Design review of a minibinder against a Halomonadaceae DUF393 protein

The target was a DUF393 domain-containing protein from Halomonadaceae, with this sequence: MPHQNPRPDTSDTTDPQGASPRLRLVYDGECPMCRRYVRLQRIRRDVGELELIDGRAPGQARDELTAQGIDLDEGFALQVGERWYHGSDALHRMTLLGTRSGVFNRLMYRLFADQARTAQLYPWLRGCRNGLLRLLGKPPMDNLRR

Its site was a largely nonpolar helical surface bordered by arginines. The starting design was a 72-residue minibinder: DKEIVKKILKENKKELEKLKKEGKSKKTKKKAQKLLVRNIFVIFVLYEDDEEIMKEFSELVKDFLEFFKEIN

The binder's second helix lay against target residues including Met33, Phe104, Leu111, Leu121, Trp124 and Leu132. The following loop met the target's Arg36, and the third helix covered its Val103, Leu107, Arg110 and Arg117. All structures and binding outcomes here were predictions from modeling, not measurements. Each mutant was built on and compared with the reference, meaning the best design up to that point.

The first mutant changed valine 61 to leucine in the third helix, where the valine touched the target's Leu107, Arg110 and Leu111. Predicted affinity was maintained, and the starting design remained the reference. Leucine kept both leucine contacts but left Arg110, and binder Glu48 lost its salt bridge to target Arg36. The extra carbon apparently found nothing useful to fill.

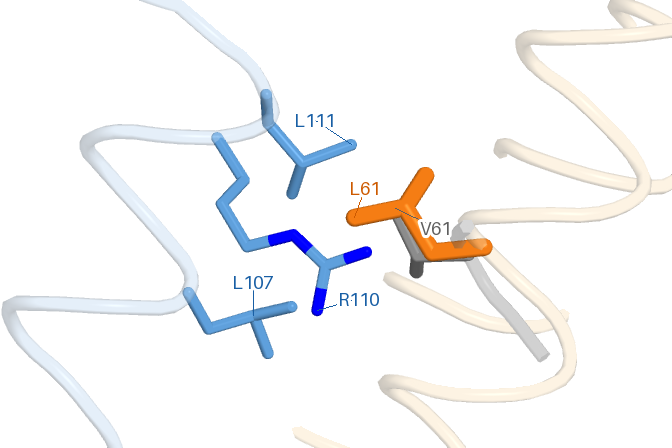
Valine 61 to leucine, with the old side chain in gray, the new one in orange, and target Leu107, Arg110 and Leu111 in blue. Throughout, dashed lines are the polar contacts of just the one model drawn; the text goes by what most predictions agree on, which may be fewer bonds.

In the binder's loop, Asp49 only grazed target Leu40. Changing aspartate 49 to methionine tended to leave modeled binding alone, and it was not kept. Methionine settled against Leu40, and binder Gln33 reached target Leu121, but these contacts may have been too peripheral to matter.

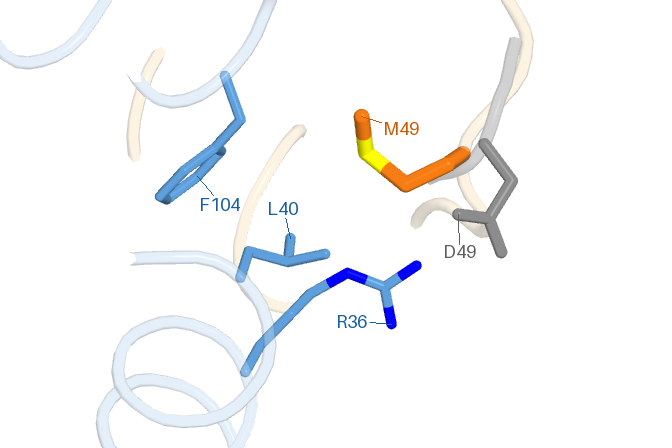
Aspartate 49 to methionine, with target Arg36, Leu40 and Phe104.

Phenylalanine 44 to leucine replaced a second-helix residue that rested on the target's Met33, Phe104 and Met108 and made a backbone hydrogen bond to its Arg36. This mutant was predicted to engage the target more strongly and became the reference. Leucine lay against the target's Met33, Arg36, Tyr37 and Phe104. Binder Gln33 and Val37 gained contact with target Leu121, and binder Val45 with target Met33, although the backbone bonds from positions 44 and 45 to Arg36 were lost and binder Ile40 left target Leu125. The smaller side chain probably let the helix seat better.

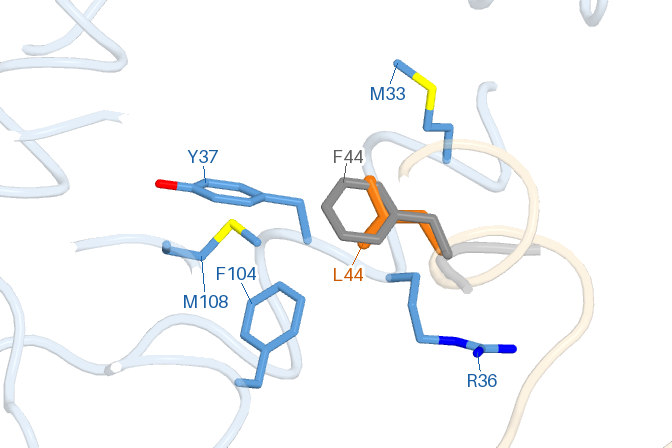
Phenylalanine 44 to leucine, with target Met33, Arg36, Tyr37, Phe104 and Met108.

Valine 61 to alanine shortened a side chain that now touched the target's Leu107 and Leu111. Computed affinity held level with the reference, and valine stayed. Alanine scarcely reached either leucine, and binder Glu48 lost its salt bridge to target Arg36. Together with the leucine mutant, this suggested that position 61 tolerated a range of nonpolar sizes.

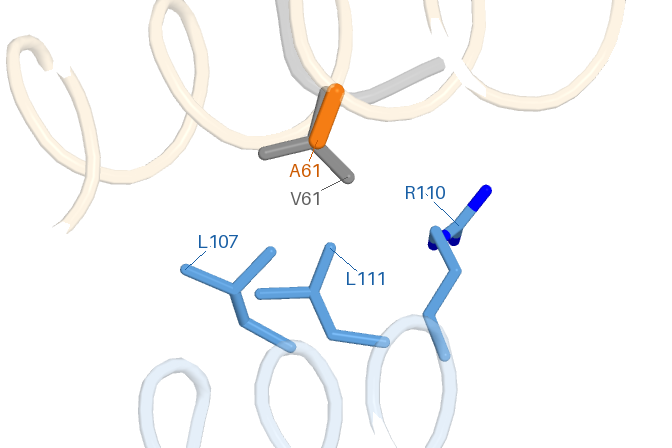
Valine 61 to alanine, with target Leu107, Arg110 and Leu111.

In the second helix, Val37 sat against the target's Leu121, Trp124 and Leu125. Changing valine 37 to alanine tended to improve predicted binding, and it joined Leu44 in the reference. Alanine still touched Trp124 and Leu125, and binder Ile40 regained Leu125, though binder Glu48 lost its salt bridge. Alanine is small and favors helices more than valine does, and either property could have helped beside the bulky tryptophan.

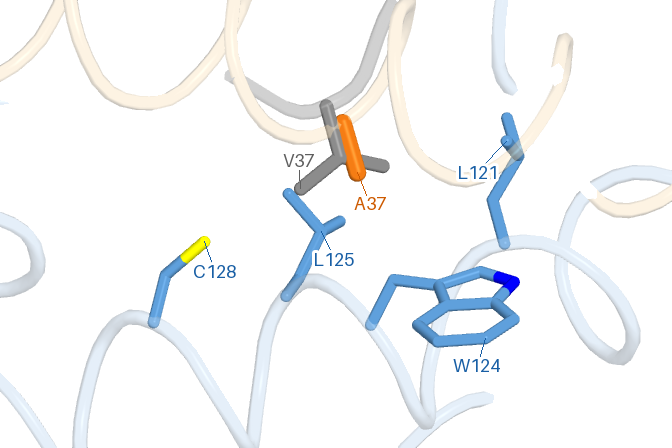
Valine 37 to alanine, with target Leu121, Trp124, Leu125 and Cys128.

Valine 45 to phenylalanine altered a residue near the end of the second helix that contacted target Met33. The mutant engaged the target less strongly than the reference in the model and was dropped. The ring met the target's Pro32 and Leu132 in place of Met33, which suggested that it was too large for the space valine had occupied.

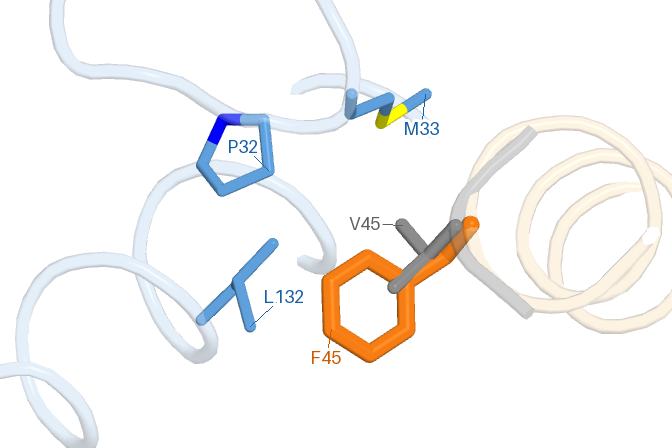
Valine 45 to phenylalanine, with target Pro32, Met33 and Leu132.

Glutamate 48 to histidine changed a loop residue that by now only brushed target Arg36. Predicted affinity was about the same, so the reference stood. Histidine made no lasting contact with the target, while binder Tyr47 picked up target Leu40. The acidic side chain seemed to have been contributing little.

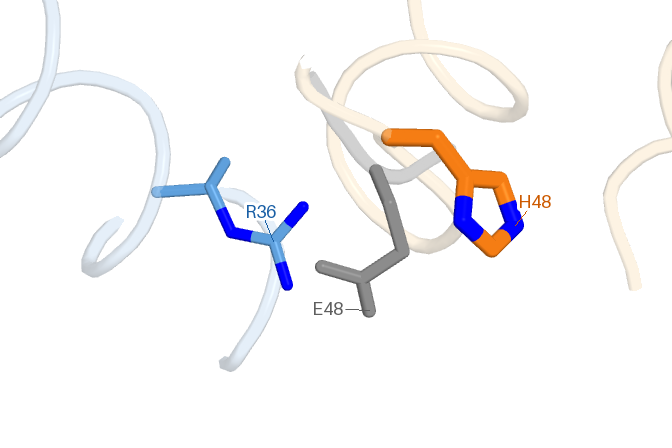
Glutamate 48 to histidine, with target Arg36.

The binder's Ala37 faced the target's Trp124 and Leu125. Changing alanine 37 to glutamate worsened predicted binding greatly, and alanine was retained. The model could not place this mutant reliably, so its contacts were unknown. A likely cause was the cost of burying a larger, charged group against nonpolar side chains.

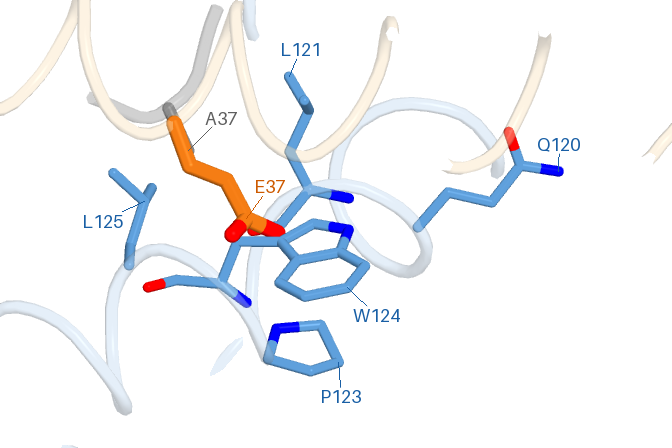
Alanine 37 to glutamate, laid onto the earlier design's pose, with target Gln120, Leu121, Pro123, Trp124 and Leu125.

Leucine 44 to phenylalanine restored the original ring where leucine touched the target's Met33, Tyr37 and Phe104. This mutant was predicted to engage the target far less strongly than the reference and was discarded. The ring kept those partners and added target Met108, but binder Ala37 lost target Leu125. Bulk here may have disturbed the fit farther along the helix, so a longer list of local contacts was a poor guide.

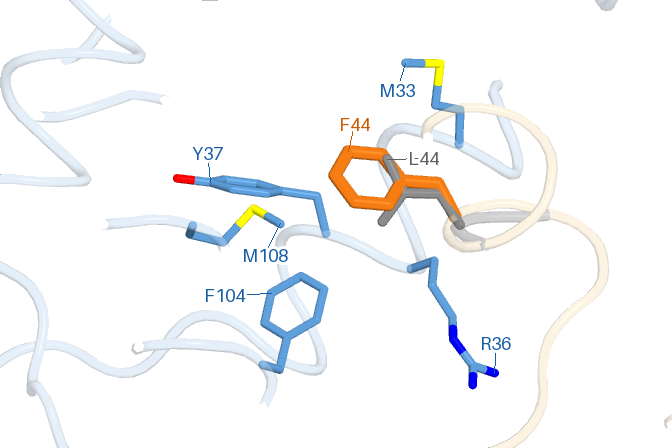
Leucine 44 to phenylalanine, with target Met33, Arg36, Tyr37, Phe104 and Met108.

Aspartate 49 to glutamate lengthened the loop residue that skimmed target Leu40. Modeled affinity was maintained, and the reference was unchanged. Glutamate found no stable partner. As with methionine, the result suggested that this position lay at the margin of the interface.

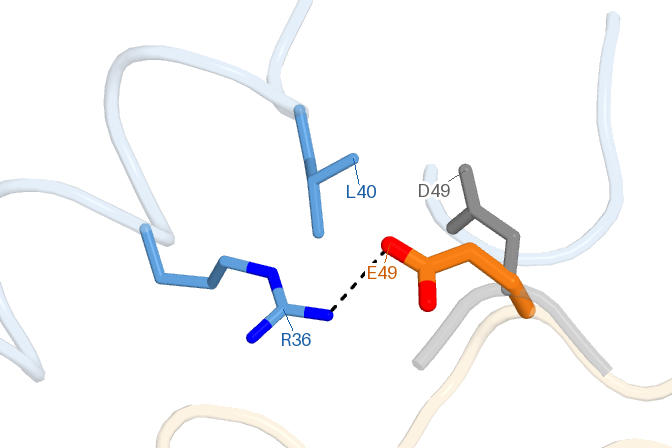
Aspartate 49 to glutamate, with target Arg36 and Leu40.

In the third helix, Leu65 leaned on the target's Arg110 and Arg117. Changing leucine 65 to threonine tended to worsen computed binding, and it was not adopted. Threonine hardly reached either arginine. Arginine has a hydrocarbon stalk beneath its charged tip, and the longer, nonpolar leucine probably covered those stalks better.

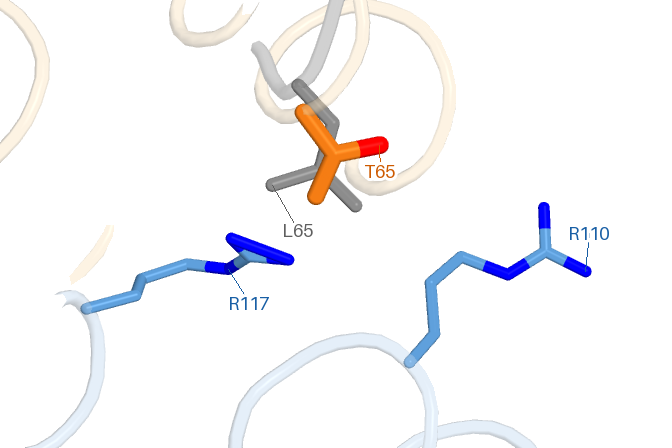
Leucine 65 to threonine, with target Arg110 and Arg117.

Leucine 44 to aspartate replaced the second-helix residue lying among the target's Met33, Tyr37 and Phe104. The mutant was expected to engage the target far more weakly than the reference and was set aside. No dependable bound arrangement emerged. Although target Arg36 was nearby, it presumably could not repay the cost of stripping water from a carboxylate in this mostly nonpolar spot.

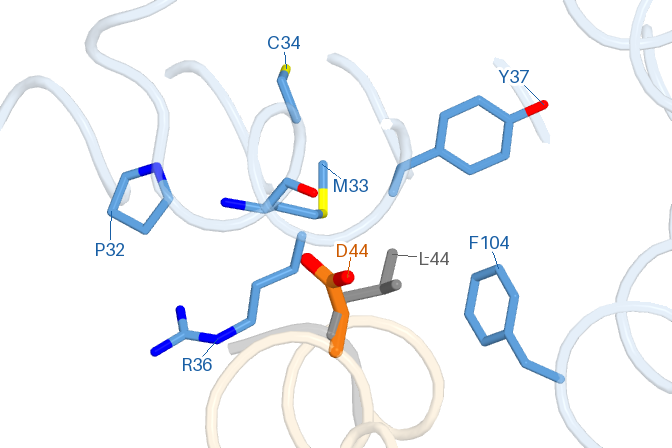
Leucine 44 to aspartate, laid onto the earlier design's pose, with target Pro32, Met33, Cys34, Arg36, Tyr37 and Phe104.

Leucine 65 to lysine changed the third-helix residue resting on the target's Arg110 and Arg117. Predicted affinity decreased sharply, and leucine stayed. Lysine brought a positive charge close to both arginines, and binder Gln33 lost target Leu121. Repulsion would explain why this mutation cost more than threonine had.

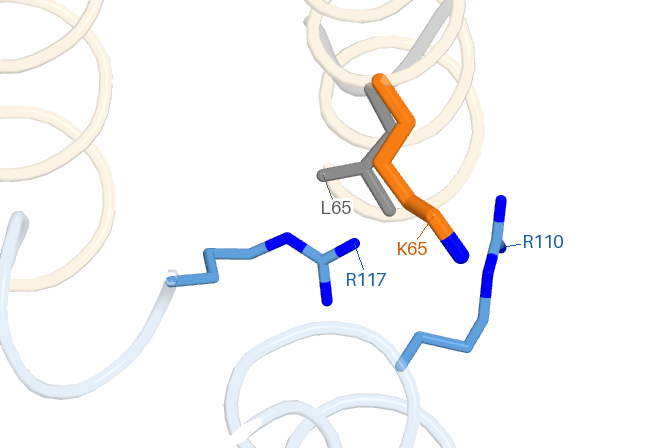
Leucine 65 to lysine, with target Arg110 and Arg117.

In the binder's loop, Tyr47 made a backbone hydrogen bond to target Arg36. Changing tyrosine 47 to tryptophan tended to leave predicted binding where it was, and it was not carried forward. Tryptophan kept the bond, which needed no particular side chain, and added contact with target Leu40. Once again, reaching Leu40 appeared to offer little.

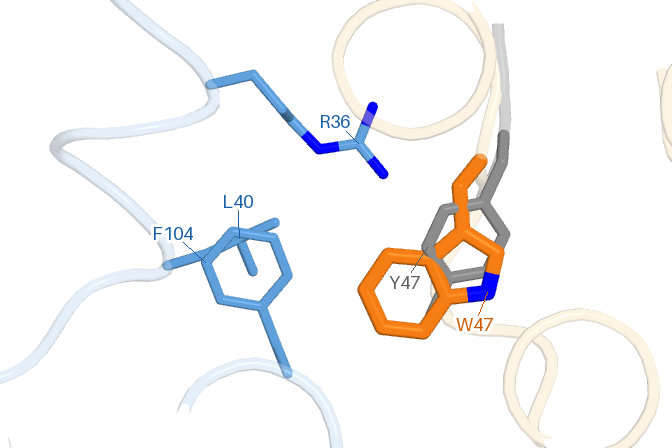
Tyrosine 47 to tryptophan, with target Arg36, Leu40 and Phe104.

Valine 45 to arginine altered the second-helix residue beside target Met33. This mutant was predicted to engage the target much less strongly than the reference and was dropped. Its position on the target was too uncertain for contacts to be read. Excess size may have hurt, as with phenylalanine, compounded by a positive charge near the target's nonpolar Met33 and its Arg36.

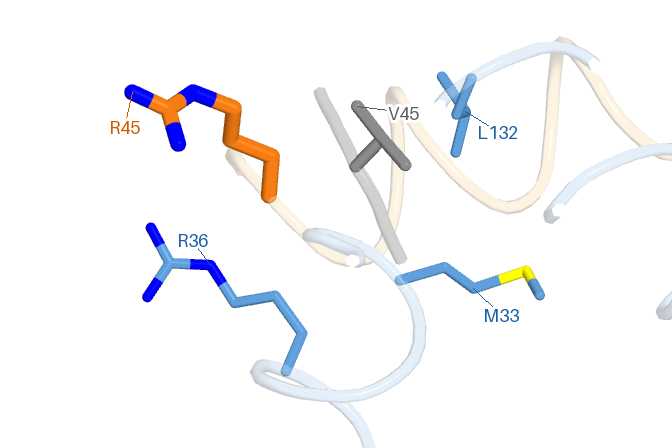
Valine 45 to arginine, with target Met33, Arg36 and Leu132.

Phenylalanine 41 to methionine replaced a second-helix ring that touched the target's Met33, Cys128 and Leu132. Predicted affinity increased, and the mutant became the reference. Methionine kept the same partners. Binder Leu44 gained packing and a backbone hydrogen bond with target Arg36, while binder Val61 lost contact with target Arg110. A flexible, slimmer side chain plausibly filled the same patch while letting the helix settle toward Arg36.

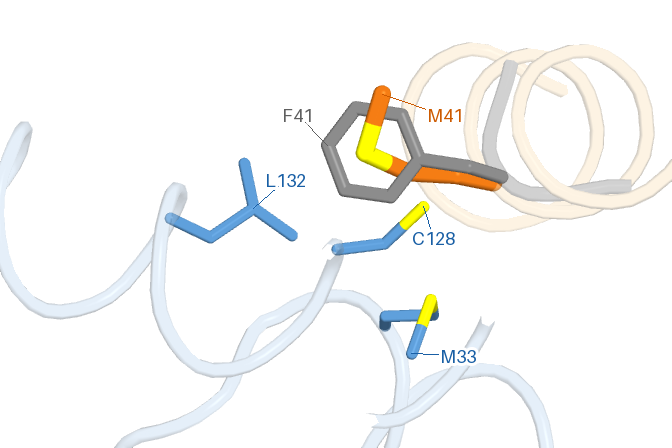
Phenylalanine 41 to methionine, with target Met33, Cys128 and Leu132.

The best design overall combined valine 37 to alanine, phenylalanine 41 to methionine and phenylalanine 44 to leucine. It was predicted to bind far better than the starting design, and its interface was modeled with confidence. Its sequence was: DKEIVKKILKENKKELEKLKKEGKSKKTKKKAQKLLARNIMVILVLYEDDEEIMKEFSELVKDFLEFFKEIN

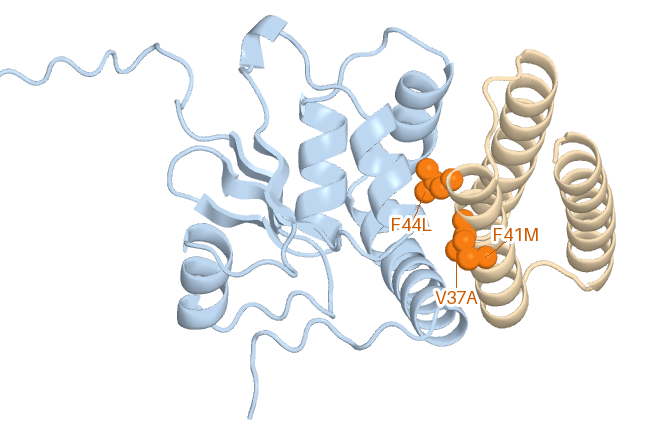
The whole final complex, with the target in pale blue, the binder in pale orange and the side chains that differ from the start as orange spheres.

The predictions favored a second helix with a nonpolar face of modest bulk: alanine at binder position 37 against the target's Trp124 and Leu125, flexible methionine at 41 against its Met33, Cys128 and Leu132, leucine at 44 against its Met33 and Phe104, and compact valine at 45 beside its Met33. On the third helix they favored leucine at 65, long enough to lie along the target's Arg110 and Arg117. Binder Leu36, Ile40, Met54 and Phe57 also made nonpolar contacts but were never varied, while positions 47, 48, 49 and 61 were indifferent to the mutations tried. The predictions argued against phenylalanine at 41, 44 or 45 and a short polar residue at 65, and they weighed heavily against negative charge at 37 or 44 and positive charge at 45 or 65.